Biochemist: The target is a HigB family toxin from a type II toxin-antitoxin system of Enterobacteriaceae, and the binder is a nanobody, numbered sequentially rather than by an antibody scheme.

Target: MHVISKEPFEEAAKRYPNDSLAIRALYRLVRETDFSSPAEMLTLIPSLDNFKYRNKWWVLDVGGNNLRVIAYINFVNKRFYVKHIATHADYDKLTRYYRENKE

Starting binder: EVQLVESGGGLVQPGGSLRLSCAASGRTSSINSMAWYRQAPGKGRELVAGIDKDGGTDYADSVKGRFTISRDNAKNTLYLQMNSLRPEDTAVYYCAASFFKLVGLGLYREEFFAYWGQGTLVTVSS

The predicted pose of the binder on its target:
């Protein structure tokens, strides 16, 4: 897919050094692989799920289940844009924020 | 984190057999794909065999019928049974692991595997 920005991956790799290898591997996998549907992506990344507070936003695990990635994913034009890479605790705060600040 | 440690390498004559092991430790429950790669002197690293958590396997053409990959998910250990060894099988063998389902999807690029062992040397010589 076309990854809109590499910077969120690089920032997360610096912020979470124990997961840096997994974060960089995710970047490379998404950059080098096209997915035509959520079902196709789910076969590769079994943790993929909808992020219910924003249209076309998805969540997936990185570093096993240590970190959550919230991303905008367009399966038609093959674009992938990271919004957040966060711990479970920060993910819960982000979920609350987006629930209270719907579009 | 995941740590991978290979063992079982050594010197063997052509036609012989070896069994390689790779012990995984750390955050192993999230591992989906594991693979064996090898690197001969002066050459790039190449896929030998891969296996997904659900048992899907694939092999390089050069080893089909001679090598068998297997894993014990309870012991977090990857195996490579190498039979009918040839001098061209001489290489450092590396264990690799990923949290993604790769092998059943034909995704074998090295950069998709986040975790690597330090390698074990296999020498096939008279």
């Amino acid at each position: 897919m076309h990854v809109i920005s590499k910077e969120p991956f690089e920032e997360a790799a610096k912020r979470y050094p124990n997961d840096s290898l997994a974060i960089r591997a995710l970047y490379r996998l998404v950059r080098e692989t096209d997915f035509s549907s959520p079902a196709e992506m789910l076969t590769l990344i079994p943790s993929l799920d909808n992020f219910k507070y924003r249209n076309k936003w998805w969540v997936l695990d990185v570093g096993g289940n240590n970190l959550r990635v919230i991303a905008y994913i367009n399966f038609v034009n093959k674009r992938f844009y990271v919004k957040h890479i966060a711990t479970h605790a920060d993910y819960d705060k982000l979920t609350r924020y987006y629930r209270e600040n719907k579009e | 984190e995941v740590q991978l440690v290979e063992s079982g390498g050594g010197l063997v004559q052509p036609g012989g057999s070896l069994r390689l092991s790779c012990a995984a430790s750390g955050r192993t429950s999230s591992i989906n794909s594991m693979a064996w790669y090898r690197q001969a002197p002066g050459k790039g690293r190449e896929l030998v065999a891969g296996i997904d958590k659900d048992g899907g396997t694939d092999y390089a053409d050069s080893v089909k019928g001679r090598f068998t990959i297997s894993r014990d998910n309870a012991k977090n250990t990857l195996y490579l049974q190498m039979n009918s060894l040839r001098p061209e099988d001489t290489a450092v063998y590396y264990c690799a692991a990923s949290f993604f389902k790769l092998v059943g999807l034909g995704l074998y690029r090295e950069e998709f595997f986040a975790y690597w062992g330090q390698g074990t040397l296999v020498t096939v010589s008279s």

What is the site like?

Structural biologist: The target offers hydrophobic L21, L26, L29, L44 and I45 alongside charged D19, R28 and E32, met mostly by the binder's CDR3. All structures and binding effects here are computed, not measured.

Biochemist: The binder's D58, in CDR2, has no stable target contact. How would D58->G change the interaction?

Structural biologist: It is predicted to weaken it, and no reliable pose emerges. Glycine may loosen the loop, but contacts offer no explanation.

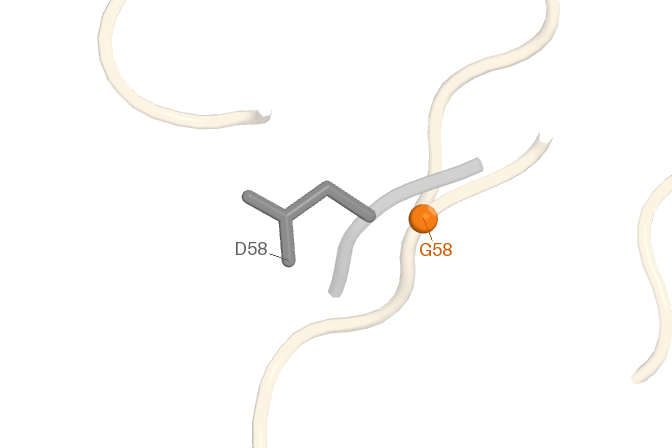
The D58->G swap, with no target residue near enough to draw; close-ups show old side chains gray, new ones orange and target residues blue. Each close-up shows one of several predicted models, with close polar atoms joined by dashes; the text counts only contacts that most of the models share.

Biochemist: In CDR3, E111 rests against the target's R28. Does E111->R leave binding intact?

Structural biologist: Yes, and predicted binding improves greatly, making this candidate the incumbent, on which further swaps are made. Arginine touches target R28 and E32, with a backbone hydrogen bond to the former and a salt bridge to the latter. Placing positive instead of negative charge near E32 probably explains the gain.

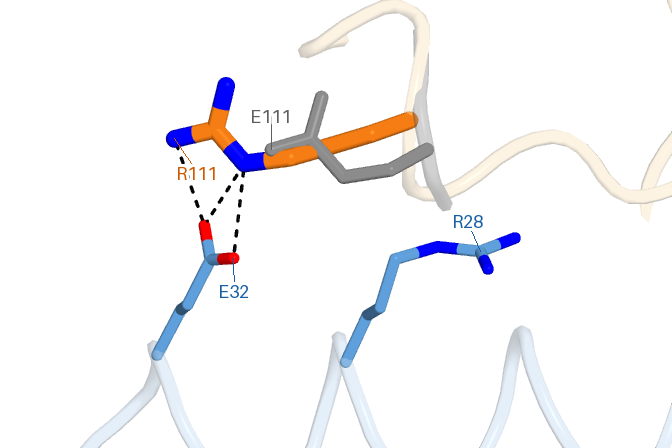
E111->R beside target R28 and E32.

Biochemist: CDR3's K101 lies against target L44, and their backbones share a hydrogen bond. Should I prioritize K101->I?

Structural biologist: No, modelled binding falls sharply. Isoleucine keeps the hydrogen bond but leans on target P46 instead. Its branched side chain may suit this stretch less well than flexible lysine.

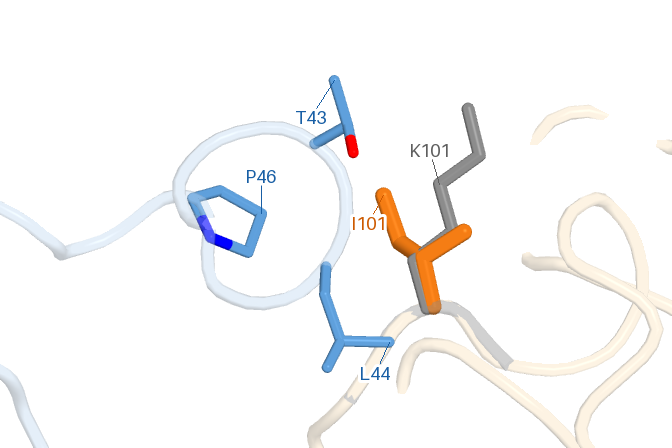
K101->I beside target T43, L44 and P46.

Biochemist: Binder D58 still has no lasting contact in the incumbent. Does D58->G lose or gain affinity here?

Structural biologist: It loses predicted affinity. Glycine makes no stable contact either, while binder L105 slips off target L44, suggesting an indirect effect.

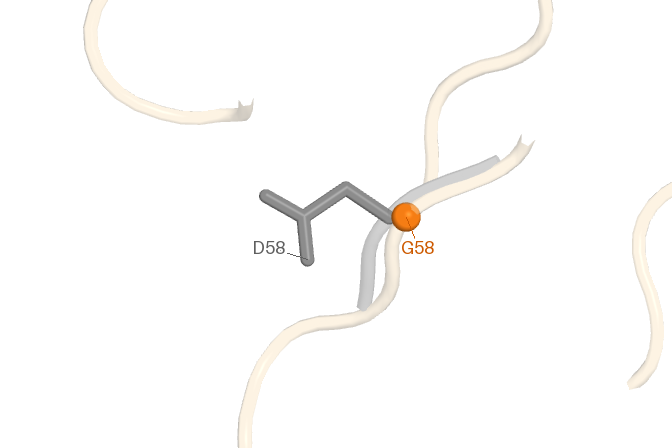
D58->G, with no target residue close enough to show.

Biochemist: Binder R111 engages target R28 and E32. Up, down or flat for R111->K?

Structural biologist: Down, in the prediction. Lysine preserves those contacts, salt bridge included, but sits near the target's positive R31. That repulsion, or losing arginine's broad hydrogen-bonding tip, may be the cost.

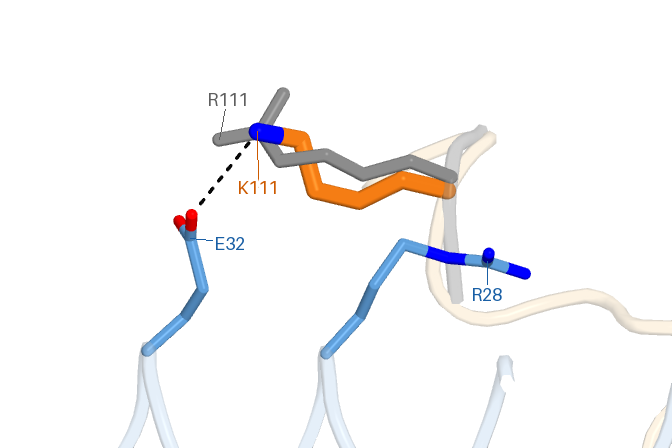
R111->K beside target R28 and E32.

Biochemist: F112 in CDR3 nestles against target R28, L29 and E32. How would F112->N change the interaction?

Structural biologist: It would be expected to weaken it greatly. No dependable pose remains, plausibly because small, polar asparagine cannot cover the helix as an aromatic ring does.

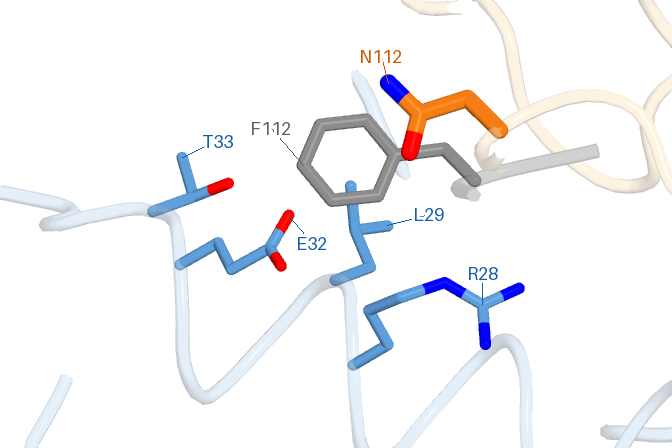
F112->N beside target R28, L29, E32 and T33.

Biochemist: Also in CDR3, F100 touches target L26, L29 and I45, and A114 touches target L21. Does F100->L with A114->N leave binding intact?

Structural biologist: No, predicted binding is badly impaired, and the placement becomes uncertain. Leucine may underfill the hydrophobic patch, or asparagine may sit poorly against a leucine; the effects cannot be separated.

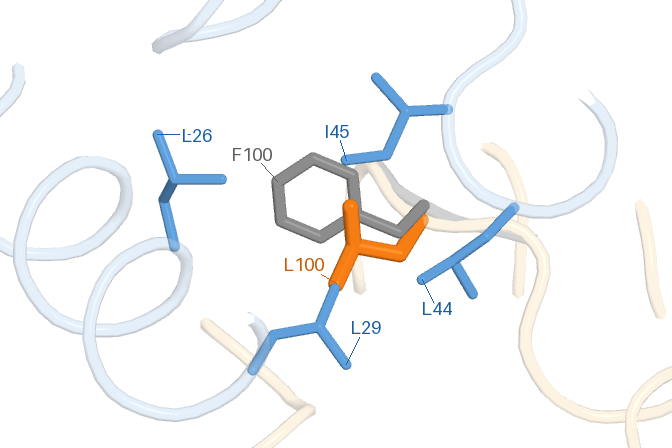
F100->L, with the variant laid onto the earlier design's pose, beside target L26, L29, L44 and I45.

Biochemist: Binder K101 has its backbone bond to target L44, while neighbouring L102 only grazes target L29 and L44. Should I prioritize K101->P with L102->I?

Structural biologist: No, computed binding drops steeply, without a credible pose. Proline lacks an amide hydrogen and restricts the backbone, so it could disrupt that pairing, though the isoleucine may contribute.

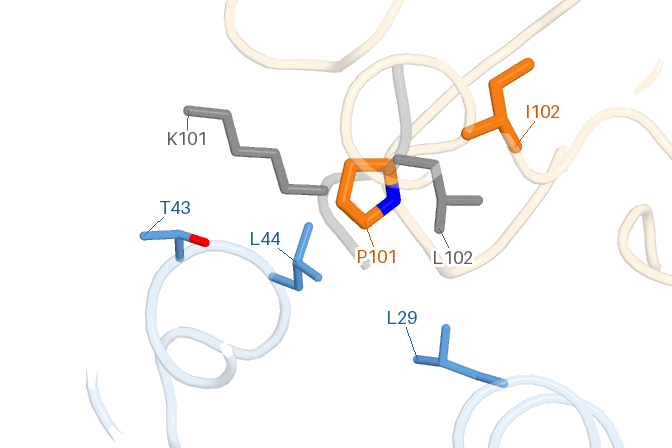
K101->P and L102->I beside target L29, T43 and L44.

Biochemist: Further along CDR3, L105 touches target T43 and L44, and E110 has no regular partner. Does L105->P with E110->D lose or gain affinity?

Structural biologist: It gains predicted affinity, and both swaps enter the incumbent. Neither new residue holds a target contact, so contacts do not explain it. Proline might steady the loop, but neither swap can take sole credit.

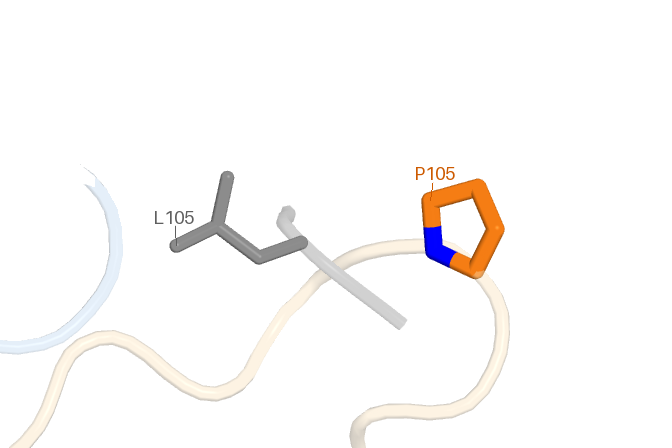
L105->P, with the earlier binder laid onto the variant's pose and no target residue near enough to draw.

Biochemist: In the same loop, S98 has no stable contact and L107 rests on target L44. Up, down or flat for S98->N with L107->R?

Structural biologist: Far down, as modelled, with no trustworthy pose. Arginine may spoil a leucine-to-leucine contact, or asparagine may disturb the loop's base.

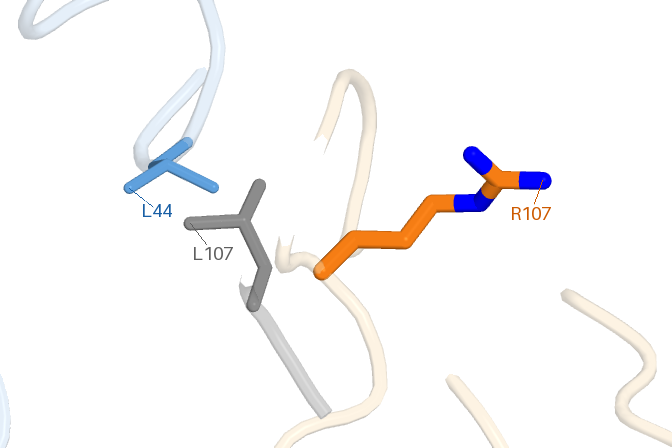
L107->R beside target L44.

Biochemist: Binder F100 now covers target A25, L26, L29 and I45, while binder R111 touches target R28 and bridges to E32. How would F100->I with R111->H change the interaction?

Structural biologist: The prediction is a much weaker one. Isoleucine reaches only target L29 and L44. Histidine retains its neighbours but trades the salt bridge for a hydrogen bond, and framework E1 leaves target N18. Reduced hydrophobic coverage and lost charge pairing could both matter.

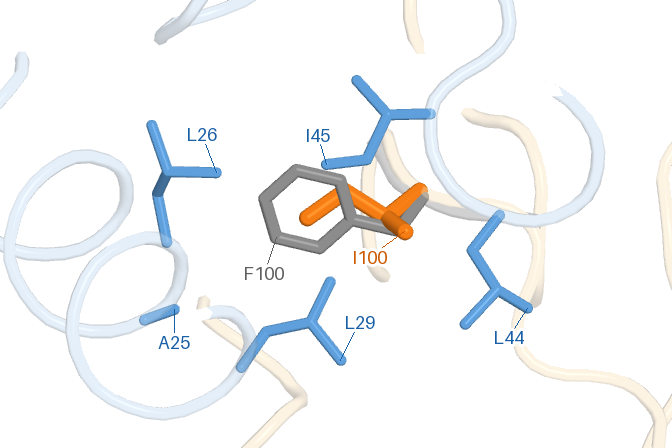
F100->I beside target A25, L26, L29, L44 and I45.

Biochemist: Binder L107 meets target L44, and binder F112 meets target R28, L29 and E32. Does L107->I with F112->I leave binding intact?

Structural biologist: No, modelled binding suffers severely, and the pose is unresolved. Both replacements are hydrophobic, so shape or size probably matters at one position or both.

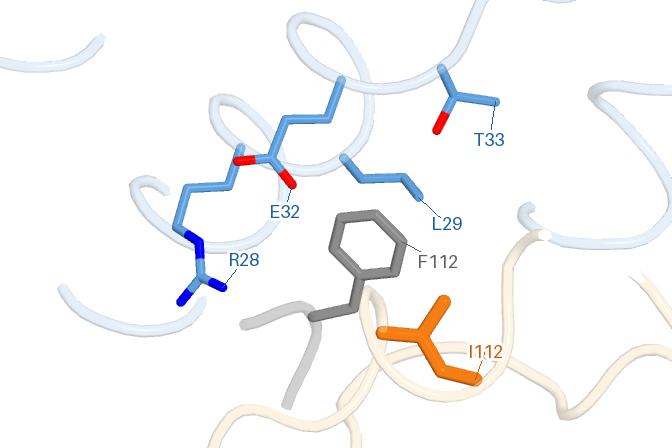
F112->I beside target R28, L29, E32 and T33.

Biochemist: Binder K101 still touches target L44 and bonds to its backbone. Should I prioritize K101->I on this incumbent?

Structural biologist: No, expected binding falls. This time isoleucine keeps both contacts and adds target P46, so lost packing cannot explain both results. Lysine's charge or flexibility may help in ways the contacts miss.

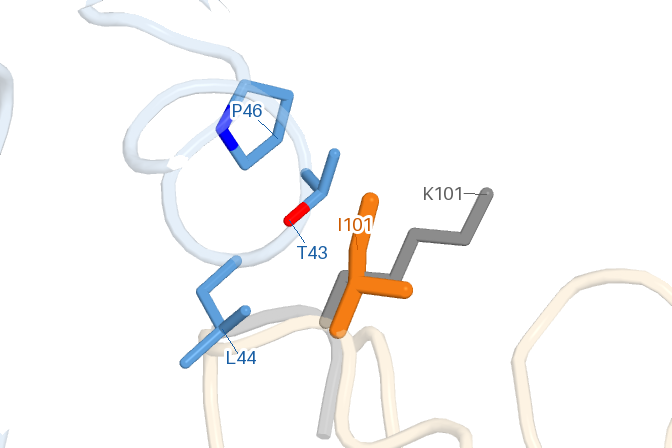
K101->I beside target T43, L44 and P46.

Biochemist: CDR1's R27 forms a salt bridge with target D19 and touches target N66; binder A114 sits on target L21. Does R27->H with A114->Y lose or gain affinity?

Structural biologist: It loses a great deal of predicted affinity and cannot be placed reliably. Shorter, mostly neutral histidine probably forfeits the bridge, and tyrosine may crowd the leucine. Either could be responsible.

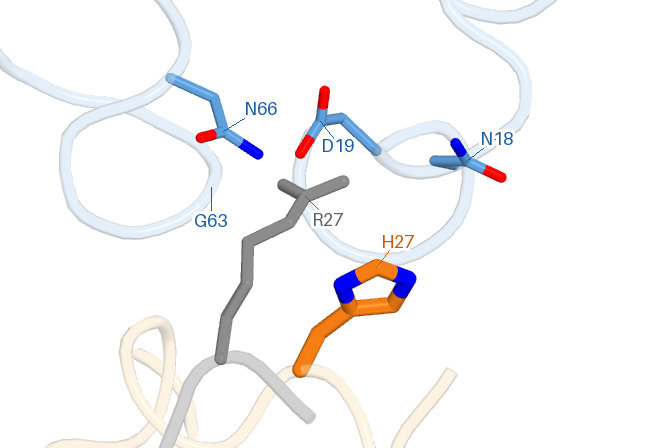
R27->H beside target N18, D19, G63 and N66.

Biochemist: Binder D110 has no persistent contact. Binder R111 pairs with target E32 and touches target R28 despite their like charge. Up, down or flat for D110->E with R111->E?

Structural biologist: Sharply down, by prediction. Binder E110 stays unengaged, and E111 merely brushes target A25 and R28. Binder E1 and S30 lose target N18 and G64 respectively, while binder F99 exchanges target G63 for V62. The missing salt bridge is the likeliest cause, given the earlier single swap at 111.

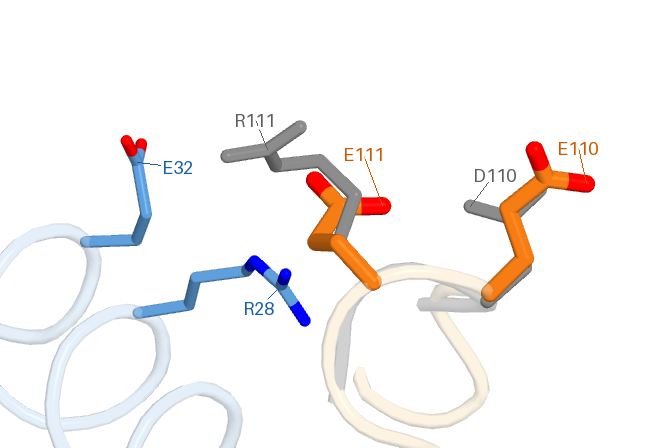
R111->E and D110->E with target R28 and E32.

Biochemist: In CDR3, F99 lies on target A22, G63 and G64, while V103 has no stable contact. How would F99->S with V103->F change the interaction?

Structural biologist: It is predicted to strengthen it, so this candidate becomes the incumbent. Neither new residue consistently touches the target, but binder P105 now meets target L44. The loop may settle differently, through either swap or both.

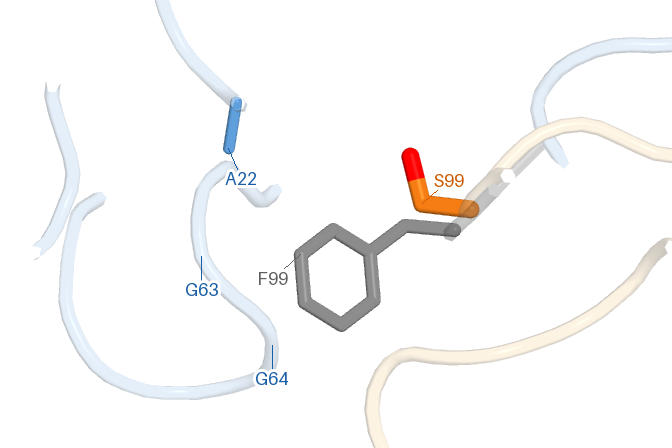
F99->S with target A22, G63 and G64.

Biochemist: Binder K101 holds target L44, and binder R111 holds target R28 and E32. Does K101->I with R111->E leave binding intact?

Structural biologist: No, computed binding is far poorer, with no convincing pose. Each replacement is disfavored in earlier single comparisons, so both probably contribute.

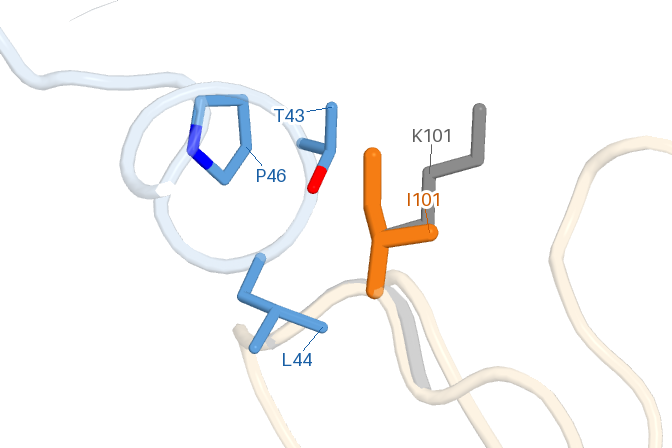
K101->I beside target T43, L44 and P46.

Biochemist: Which candidate is best overall?

Structural biologist: The one carrying F99->S, V103->F, L105->P, E110->D and E111->R. It is predicted to bind far better than the start, with a confidently modelled interface.

Its sequence: EVQLVESGGGLVQPGGSLRLSCAASGRTSSINSMAWYRQAPGKGRELVAGIDKDGGTDYADSVKGRFTISRDNAKNTLYLQMNSLRPEDTAVYYCAASSFKLFGPGLYRDRFFAYWGQGTLVTVSS

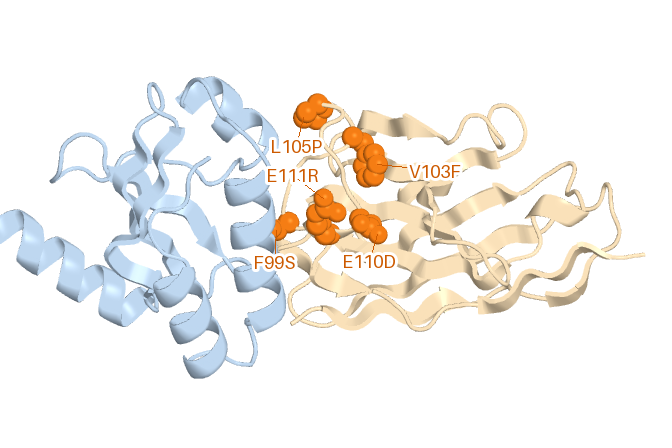
The whole final complex, target pale blue and binder pale orange, with side chains that differ from the start as orange spheres.

Biochemist: What does this target want from a binder?

Structural biologist: The predictions favor arginine at binder position 111, joining binder R109 in pairing with target E32, and phenylalanines at 100 and 112 covering the surface around target L29. They favor lysine at 101, with its backbone bonded to target L44. The best candidate also keeps L107 on target L44, R27 paired with target D19, and A114 and Y115 on target L21. Single swaps support the choices at 101, 111 and 112; those at 27, 100, 107 and 114 rest on paired swaps.

The predictions disfavor glutamate or even lysine at 111, isoleucine at 101, a small polar residue at 112, and glycine at 58. Yet not every hydrophobic contact needs preserving: binder F99 and L105 both give way in paired swaps that improve predicted binding.